Designing a minibinder for an Actinomadura DALR anticodon-binding domain

The chemical problem at this site was to cover a mixed surface, where nonpolar side chains on helices and a neighboring loop lie among arginines, glutamate and amides. The target was a DALR anticodon-binding domain-containing protein from Actinomadura, and the binder was a 73-residue helical miniprotein. All structures and binding outcomes here were computed, and none was measured.

Target sequence: MRYAFARAAAVGRRARDFGMRGGRPVGLERPEEQALLALLGEMPGWARHGELSGFLVRLADGFHDVYERCPALPQGEEKPGAVHAARITLAEAARIALSNGLKMIGEIPRERL

Starting binder: MKEEEYKKLAKQFDKPLLELIIALMAYAFEIDESPEEKIKKFVELLREYIDDEKEIEKARKFFKLYIEILREA

Backbone model:
């Protein structure tokens, strides 16, 4: 969980270093992206019942899949596009969700490991 | 209670619309503003994609619950 949070935070920092910003989260059609969106939508249902730690493991795994398979920064000679802006938004959403979840279970989110 | 209402509202959207709603909620939640401004931004964005006022009102309530649950946990 802490590792996934730090990776999500790093996406934001790297995007800023490249002069890129988050954008509208449309065109996220990869299975990994849709799975992460579904997890983000499920989070309120897990917030109260002592199952939050298990859910955060699932959320962290979902983010990891996106991080590895759906890069937010252009690869090779690829040009920055709408999909990259949408992925930066998705990574920031994951960062916020992981931060909130870590705080709720009594952990301290660290952006740099 | 709020969590059950949230789950019930989620079931009232068809799957493609729910996916759009969640994506826009994630985006609007990121802004560093009050809950009221987050909701305002969310509705503004959603109106670019649908015109059905009943669906928009359901989505607004859905996002309001999302914010309230995560603030109270």
């Amino acid at each position: 969980m802490r590792y996934a949070f730090a990776r999500a935070a790093a996406v934001g920092r790297r995007a800023r270093d490249f002069g890129m910003r988050g954008g509208r989260p449309v065109g996220l059609e990869r299975p990994e992206e849709q799975a992460l969106l579904a997890l983000l939508g499920e989070m309120p249902g897990w917030a109260r019942h002592g199952e939050l730690s298990g859910f955060l493991v699932r959320l962290a795994d979902g983010f990891h899949d996106v991080y590895e398979r759906c890069p937010a920064l252009p690869q090779g000679e690829e040009k920055p596009g709408a999909v990259h802006a949408a992925r930066i938004t998705l990574a920031e959403a994951a960062r916020i969700a992981l931060s909130n979840g870590l705080k709720m279970i009594g952990e301290i989110p660290r952006e740099r490991l | 209670m709020k969590e059950e209402e949230y789950k019930k509202l989620a079931k009232q959207f068809d799957k493609p619309l729910l996916e759009l709603i969640i994506a826009l909620m994630a985006y609007a939640f990121e802004i560093d503003e009050s809950p009221e401004e987050k909701i305002k931004k969310f509705v503004e964005l959603l109106r670019e994609y649908i015109d059905d006022e009943k669906e928009i009102e359901k989505a607004r309530k859905f996002f309001k619950l999302y914010i309230e649950i995560l603030r109270e946990a």

Each round was compared with the current lead, initially the starting binder. Residues belong to the binder unless marked as the target's.

1. Ala23Ile changed a helix 2 residue that lay against target Pro25 and Leu37. The result was a large predicted gain, and the variant became the current lead. Isoleucine kept those contacts and reached target Ala93, probably filling nonpolar space that alanine left empty. Elsewhere, Glu3 and Lys15 gained hydrogen bonds to target His49 and Gln34, respectively.

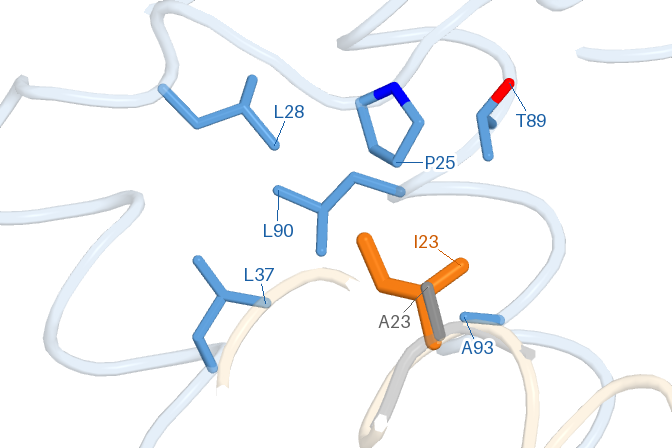
Ala23Ile near target Pro25, Leu37 and Ala93, with the old binder overlaid on the new pose (old side chain gray, new orange, target residues blue). Each close-up shows one of several predicted models, with close polar atoms joined by dashes; a bond that most other predictions lack is treated as absent in the text.

2. Lys15Leu replaced the helix 2 lysine hydrogen-bonded to target Gln34. Predicted affinity decreased, and the current lead stood. Leucine only grazed Gln34, and its inability to donate a side-chain hydrogen bond likely explained the loss.

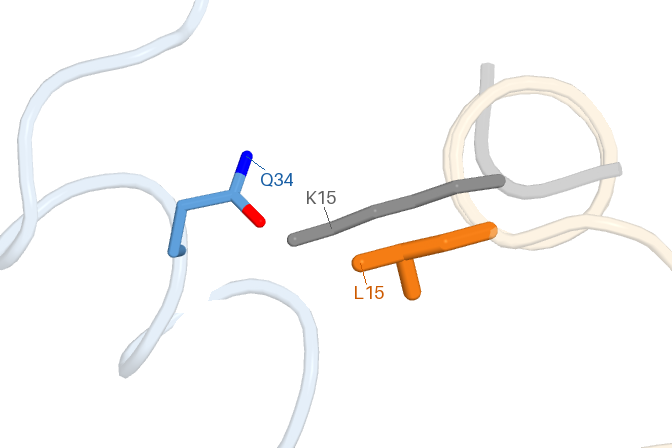
Lys15Leu beside target Gln34.

3. Glu19Gln and Tyr49Phe came together. Glu19, in helix 2, hydrogen-bonded to target Gln34 and touched target Leu37, while Tyr49, in helix 3, rested on target Arg24 and Pro25. The pair was predicted to be neutral and was not kept. Gln19 retained only Leu37 and Phe49 only Arg24, suggesting that the lost contacts mattered little.

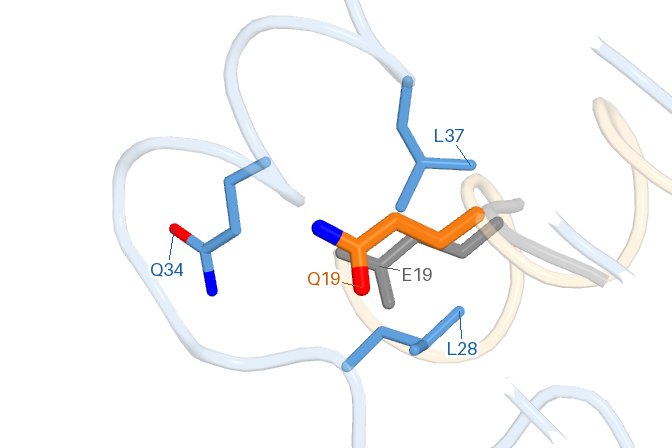
Glu19Gln with target Leu28, Gln34 and Leu37.

4. Tyr6Val and Ile69Ala shortened two residues that met target Pro44. Tyr6, in helix 1, also hydrogen-bonded to the backbone of target Gly41, and Ile69, in helix 4, touched target Arg48. The predicted effect was strongly negative, and both were dropped. No reliable binding pose emerged. Lost cover over Pro44 or the missing hydroxyl could have been responsible.

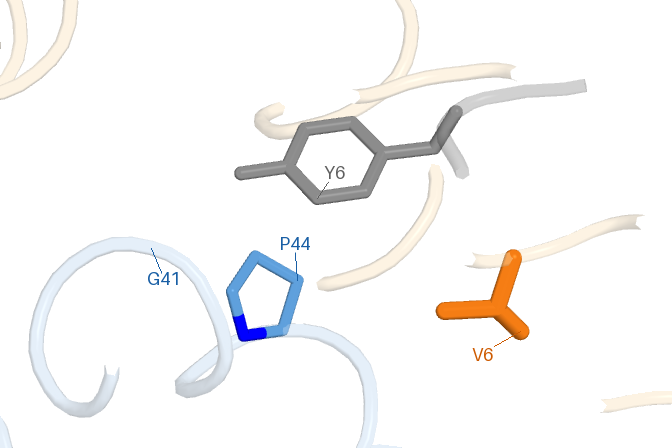
Tyr6Val near target Gly41 and Pro44, with the variant overlaid on the earlier pose.

5. Tyr6Trp put a larger ring at the same contact with target Gly41 and Pro44. It was predicted to weaken binding greatly and was discarded. The binder could not be placed with confidence. Aromatic character alone seemed insufficient, perhaps because tyrosine's size and hydroxyl both suited the spot.

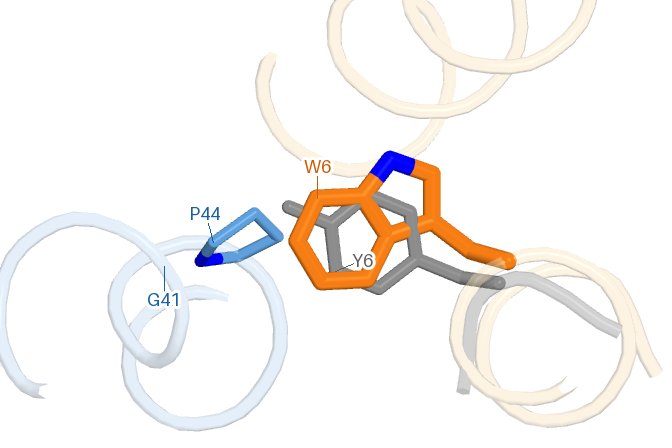
Tyr6Trp near target Gly41 and Pro44.

6. Glu19Ser, Ile23Tyr and Tyr49Leu altered the residues facing target Gln34 and Leu37 (Glu19), Pro25, Leu37 and Ala93 (Ile23), and Arg24 and Pro25 (Tyr49). A large predicted loss left the current lead in place. The pose was uncertain. Crowding at position 23 was plausible, but this round could not single it out.

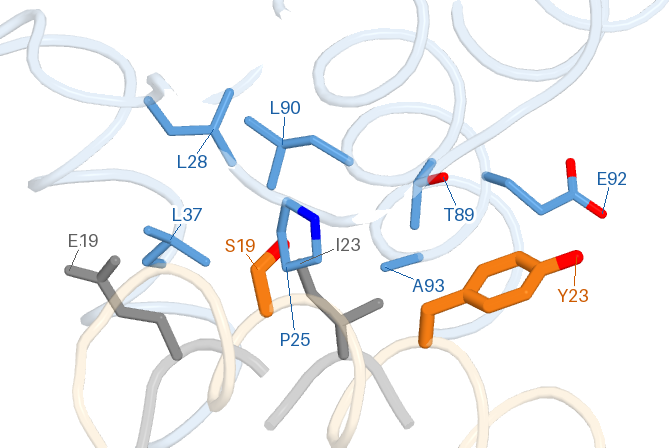
Ile23Tyr and Glu19Ser near target Pro25, Leu28, Leu37 and Ala93.

7. Ile23Met was combined with Glu30Ile and Leu70Lys. Ile23 sat among target Pro25, Leu37 and Ala93. Glu30, in helix 2, formed a salt bridge with target Arg95, touched target Ile96 and lay near the like charge of target Glu92. Leu70, in helix 4, covered target Met43, Pro44 and Met104. The set was predicted to be highly deleterious and was rejected. No dependable pose was found, and placing lysine's charge on a nonpolar patch was one possible cause.

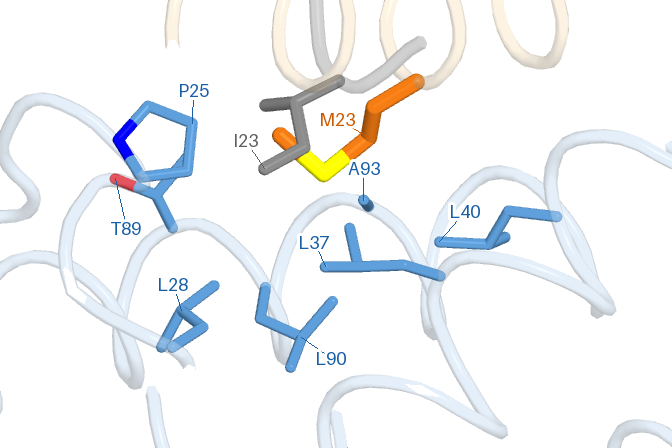
Ile23Met among target Pro25, Leu37, Leu40 and Ala93.

8. Tyr27Ser and Ile69Met changed a helix 2 ring lying across target Thr89, Glu92, Ala93 and Ile96, and the helix 4 contact with target Pro44 and Arg48. Predicted affinity increased, making this the current lead. Ser27 only brushed Ala93 and Ile96, while Met69 kept isoleucine's partners. Phe29 gained a backbone hydrogen bond to target Asn100, Ile23 reached target Leu90, and Glu30 lost both its salt bridge and its like-charge neighbor. The binder may have settled differently, but neither substitution could be credited alone.

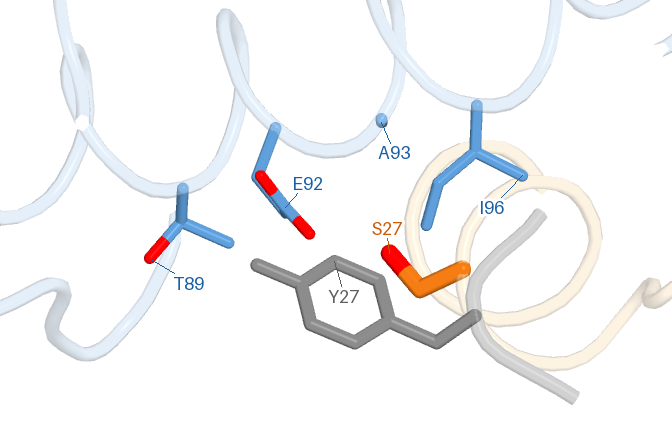
Tyr27Ser facing target Thr89, Glu92, Ala93 and Ile96.

9. Leu20Ile and Ser27Phe were both in helix 2, where Leu20 touched target Pro25 and Ser27 skimmed target Ala93 and Ile96. The predicted effect was positive, and both were carried forward. Ile20 lightly touched target Pro25 and Val26. Phe27 spread over target Thr89, Glu92, Ala93 and Ile96, and Glu30 regained its earlier contacts. The ring may have restored useful packing without a hydroxyl to accommodate, though it was not tested alone.

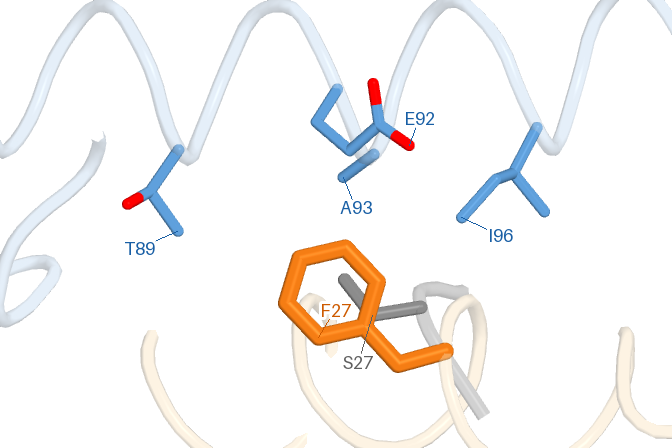
Ser27Phe facing target Thr89, Glu92, Ala93 and Ile96.

10. Glu19Gln returned alongside Phe29Tyr and Leu70Phe. Glu19 contacted target Gln34 and Leu37, Phe29 in helix 2 met target Asn100, and Leu70 touched target Pro44 and Met104. Together they were predicted to strengthen binding and formed the new current lead. Gln19 lost its hydrogen bond and Tyr29 made only faint contact, but Phe70 added target Met43 and Ala47. Broader nonpolar cover was the likeliest explanation, although it was not isolated.

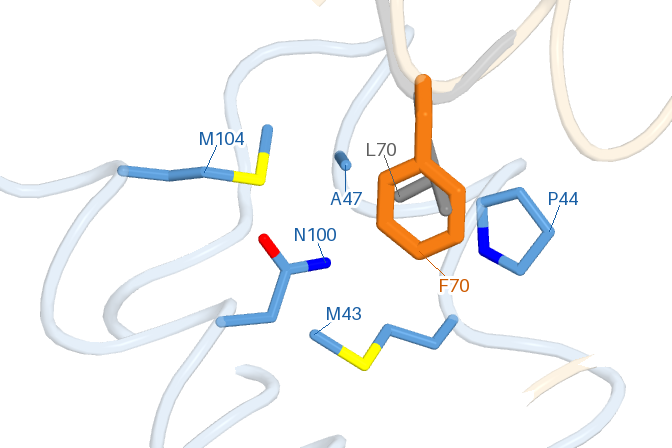
Leu70Phe with target Met43, Pro44, Ala47 and Met104.

11. Ile23Tyr, now alone, replaced the residue set against target Pro25, Leu37 and Ala93. Predicted affinity fell sharply, so isoleucine stayed. Tyrosine gave up those partners for target Thr89, which Phe27 stopped touching. The ring was probably too large for the space.

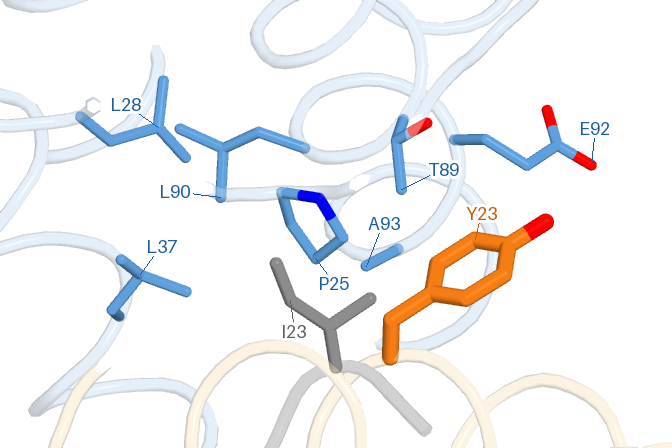
Ile23Tyr near target Pro25, Leu37, Thr89 and Ala93.

12. Phe27Leu, Glu30Leu and Phe70Thr removed the rings covering the target's Thr89 to Ile96 and Met43 to Ala47 patches, along with the salt bridge to target Arg95. The predicted loss was large, and none was retained. Leu27 kept only target Glu92, Leu30 only target Ile96, and Thr70 only target Met104. Thinner packing on both patches was the likely cause.

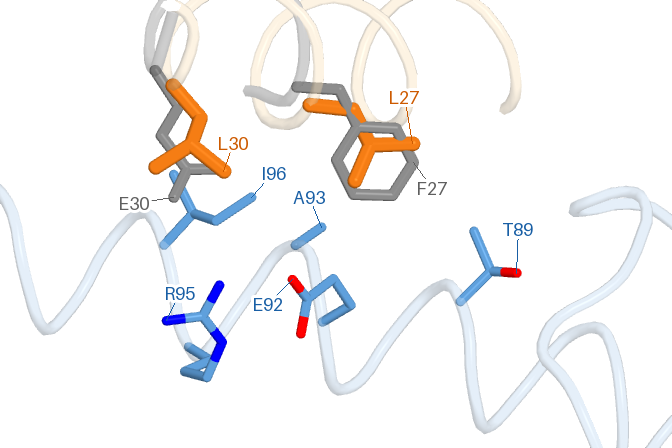
Phe27Leu and Glu30Leu near target Thr89, Glu92, Arg95 and Ile96.

13. Glu48Trp enlarged a helix 3 residue that scarcely met target Arg24, and Ala73Val enlarged the terminal residue resting on target Ala47. The pair was predicted to be deleterious and was set aside. Trp48 remained peripheral, Val73 made no lasting contact, and Glu30 lost its salt bridge. New contacts formed elsewhere with target Asn100 and Met104, so the cause was unclear.

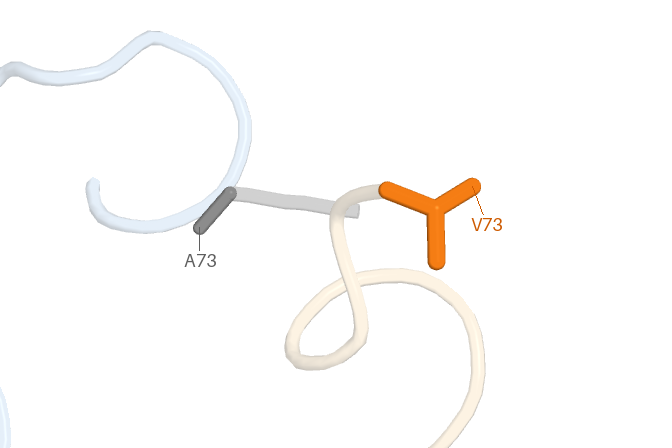
Ala73Val, with the old binder overlaid on the new pose and no target residue close enough to draw.

14. Glu30Gln removed the charge between target Arg95 and Glu92, at a residue also touching target Ile96. Predicted affinity was essentially unchanged, and the current lead stood. Glutamine kept the Ile96 contact. Losing the attraction to Arg95 may have been offset by losing the repulsion from Glu92.

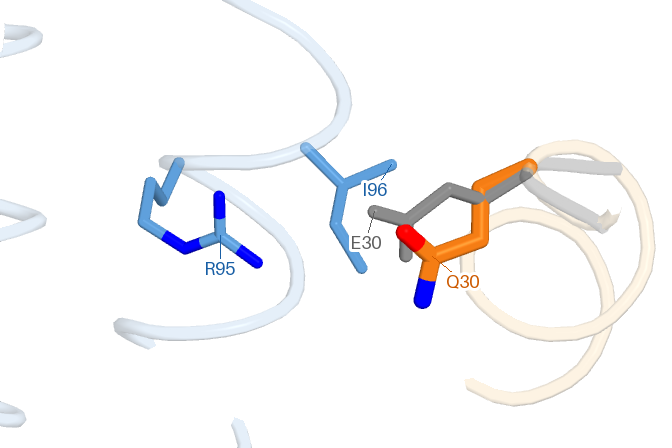
Glu30Gln beside target Arg95 and Ile96.

15. Phe70Arg replaced the ring on target Met43, Pro44, Ala47 and Met104. The predicted effect was negative, and phenylalanine was kept. Arginine held only Met43 and Pro44, presumably through its aliphatic stem, and its charged tip probably suited the patch poorly.

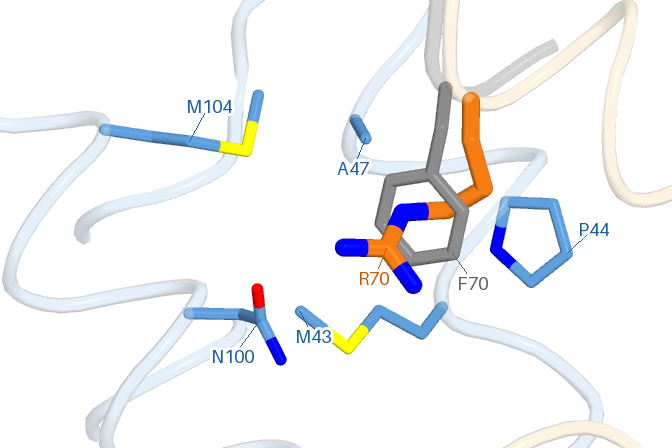
Phe70Arg with target Met43, Pro44, Ala47 and Met104.

16. Tyr29His, Glu48His and Tyr66Lys changed two marginal contacts, with target Asn100 and Arg24 respectively, and a helix 4 ring resting on target Pro44. They were predicted to weaken binding considerably and were not adopted. His29 stayed marginal, His48 had no stable partner, and Lys66 only grazed target Leu40, Met43 and Pro44. Glu3 also lost its hydrogen bond. Removing the ring from Pro44 was a plausible but unisolated cause.

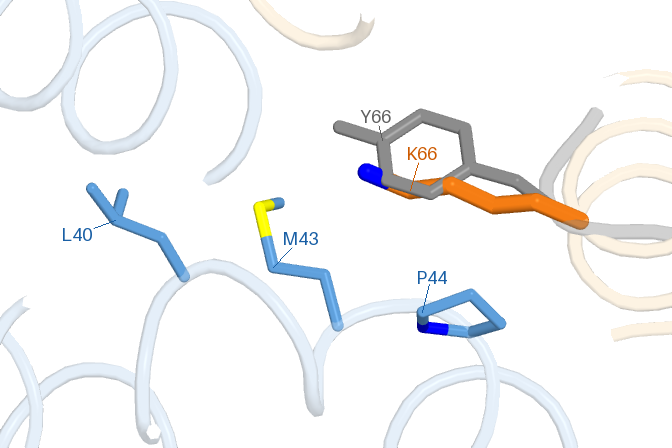
Tyr66Lys near target Leu40, Met43 and Pro44.

The best design overall came from round 10, with a confidently modelled interface and a large predicted gain over the start. It carried Glu19Gln, Leu20Ile, Ala23Ile, Tyr27Phe, Phe29Tyr, Ile69Met and Leu70Phe.

Final binder: MKEEEYKKLAKQFDKPLLQIIIILMAFAYEIDESPEEKIKKFVELLREYIDDEKEIEKARKFFKLYIEMFREA

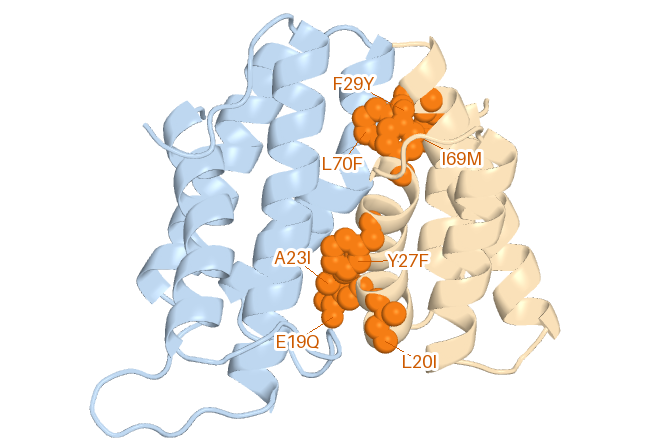
The final complex, with the target pale blue, the binder pale orange and side chains that differ from the start as orange spheres.

The predictions favored fitted nonpolar packing from helices 2 and 4. The clearest preference was for isoleucine at position 23, against target Pro25, Leu37 and Ala93, where alanine seemed too small and tyrosine too large. Phe70 suited the patch around target Met43 and Met104, where arginine was disfavored. Phe27 over target Ala93 and Ile96, and Tyr66 and Met69 on target Pro44, had support only from combined substitutions.

Among polar contacts, the predictions favored keeping Tyr6 at the backbone of target Gly41 and Lys15 at target Gln34, and avoiding tryptophan and leucine at those respective positions. Positions 19 and 30 appeared to accept either glutamate or glutamine, while adding bulk at peripheral positions 48 and 73 together brought a predicted loss.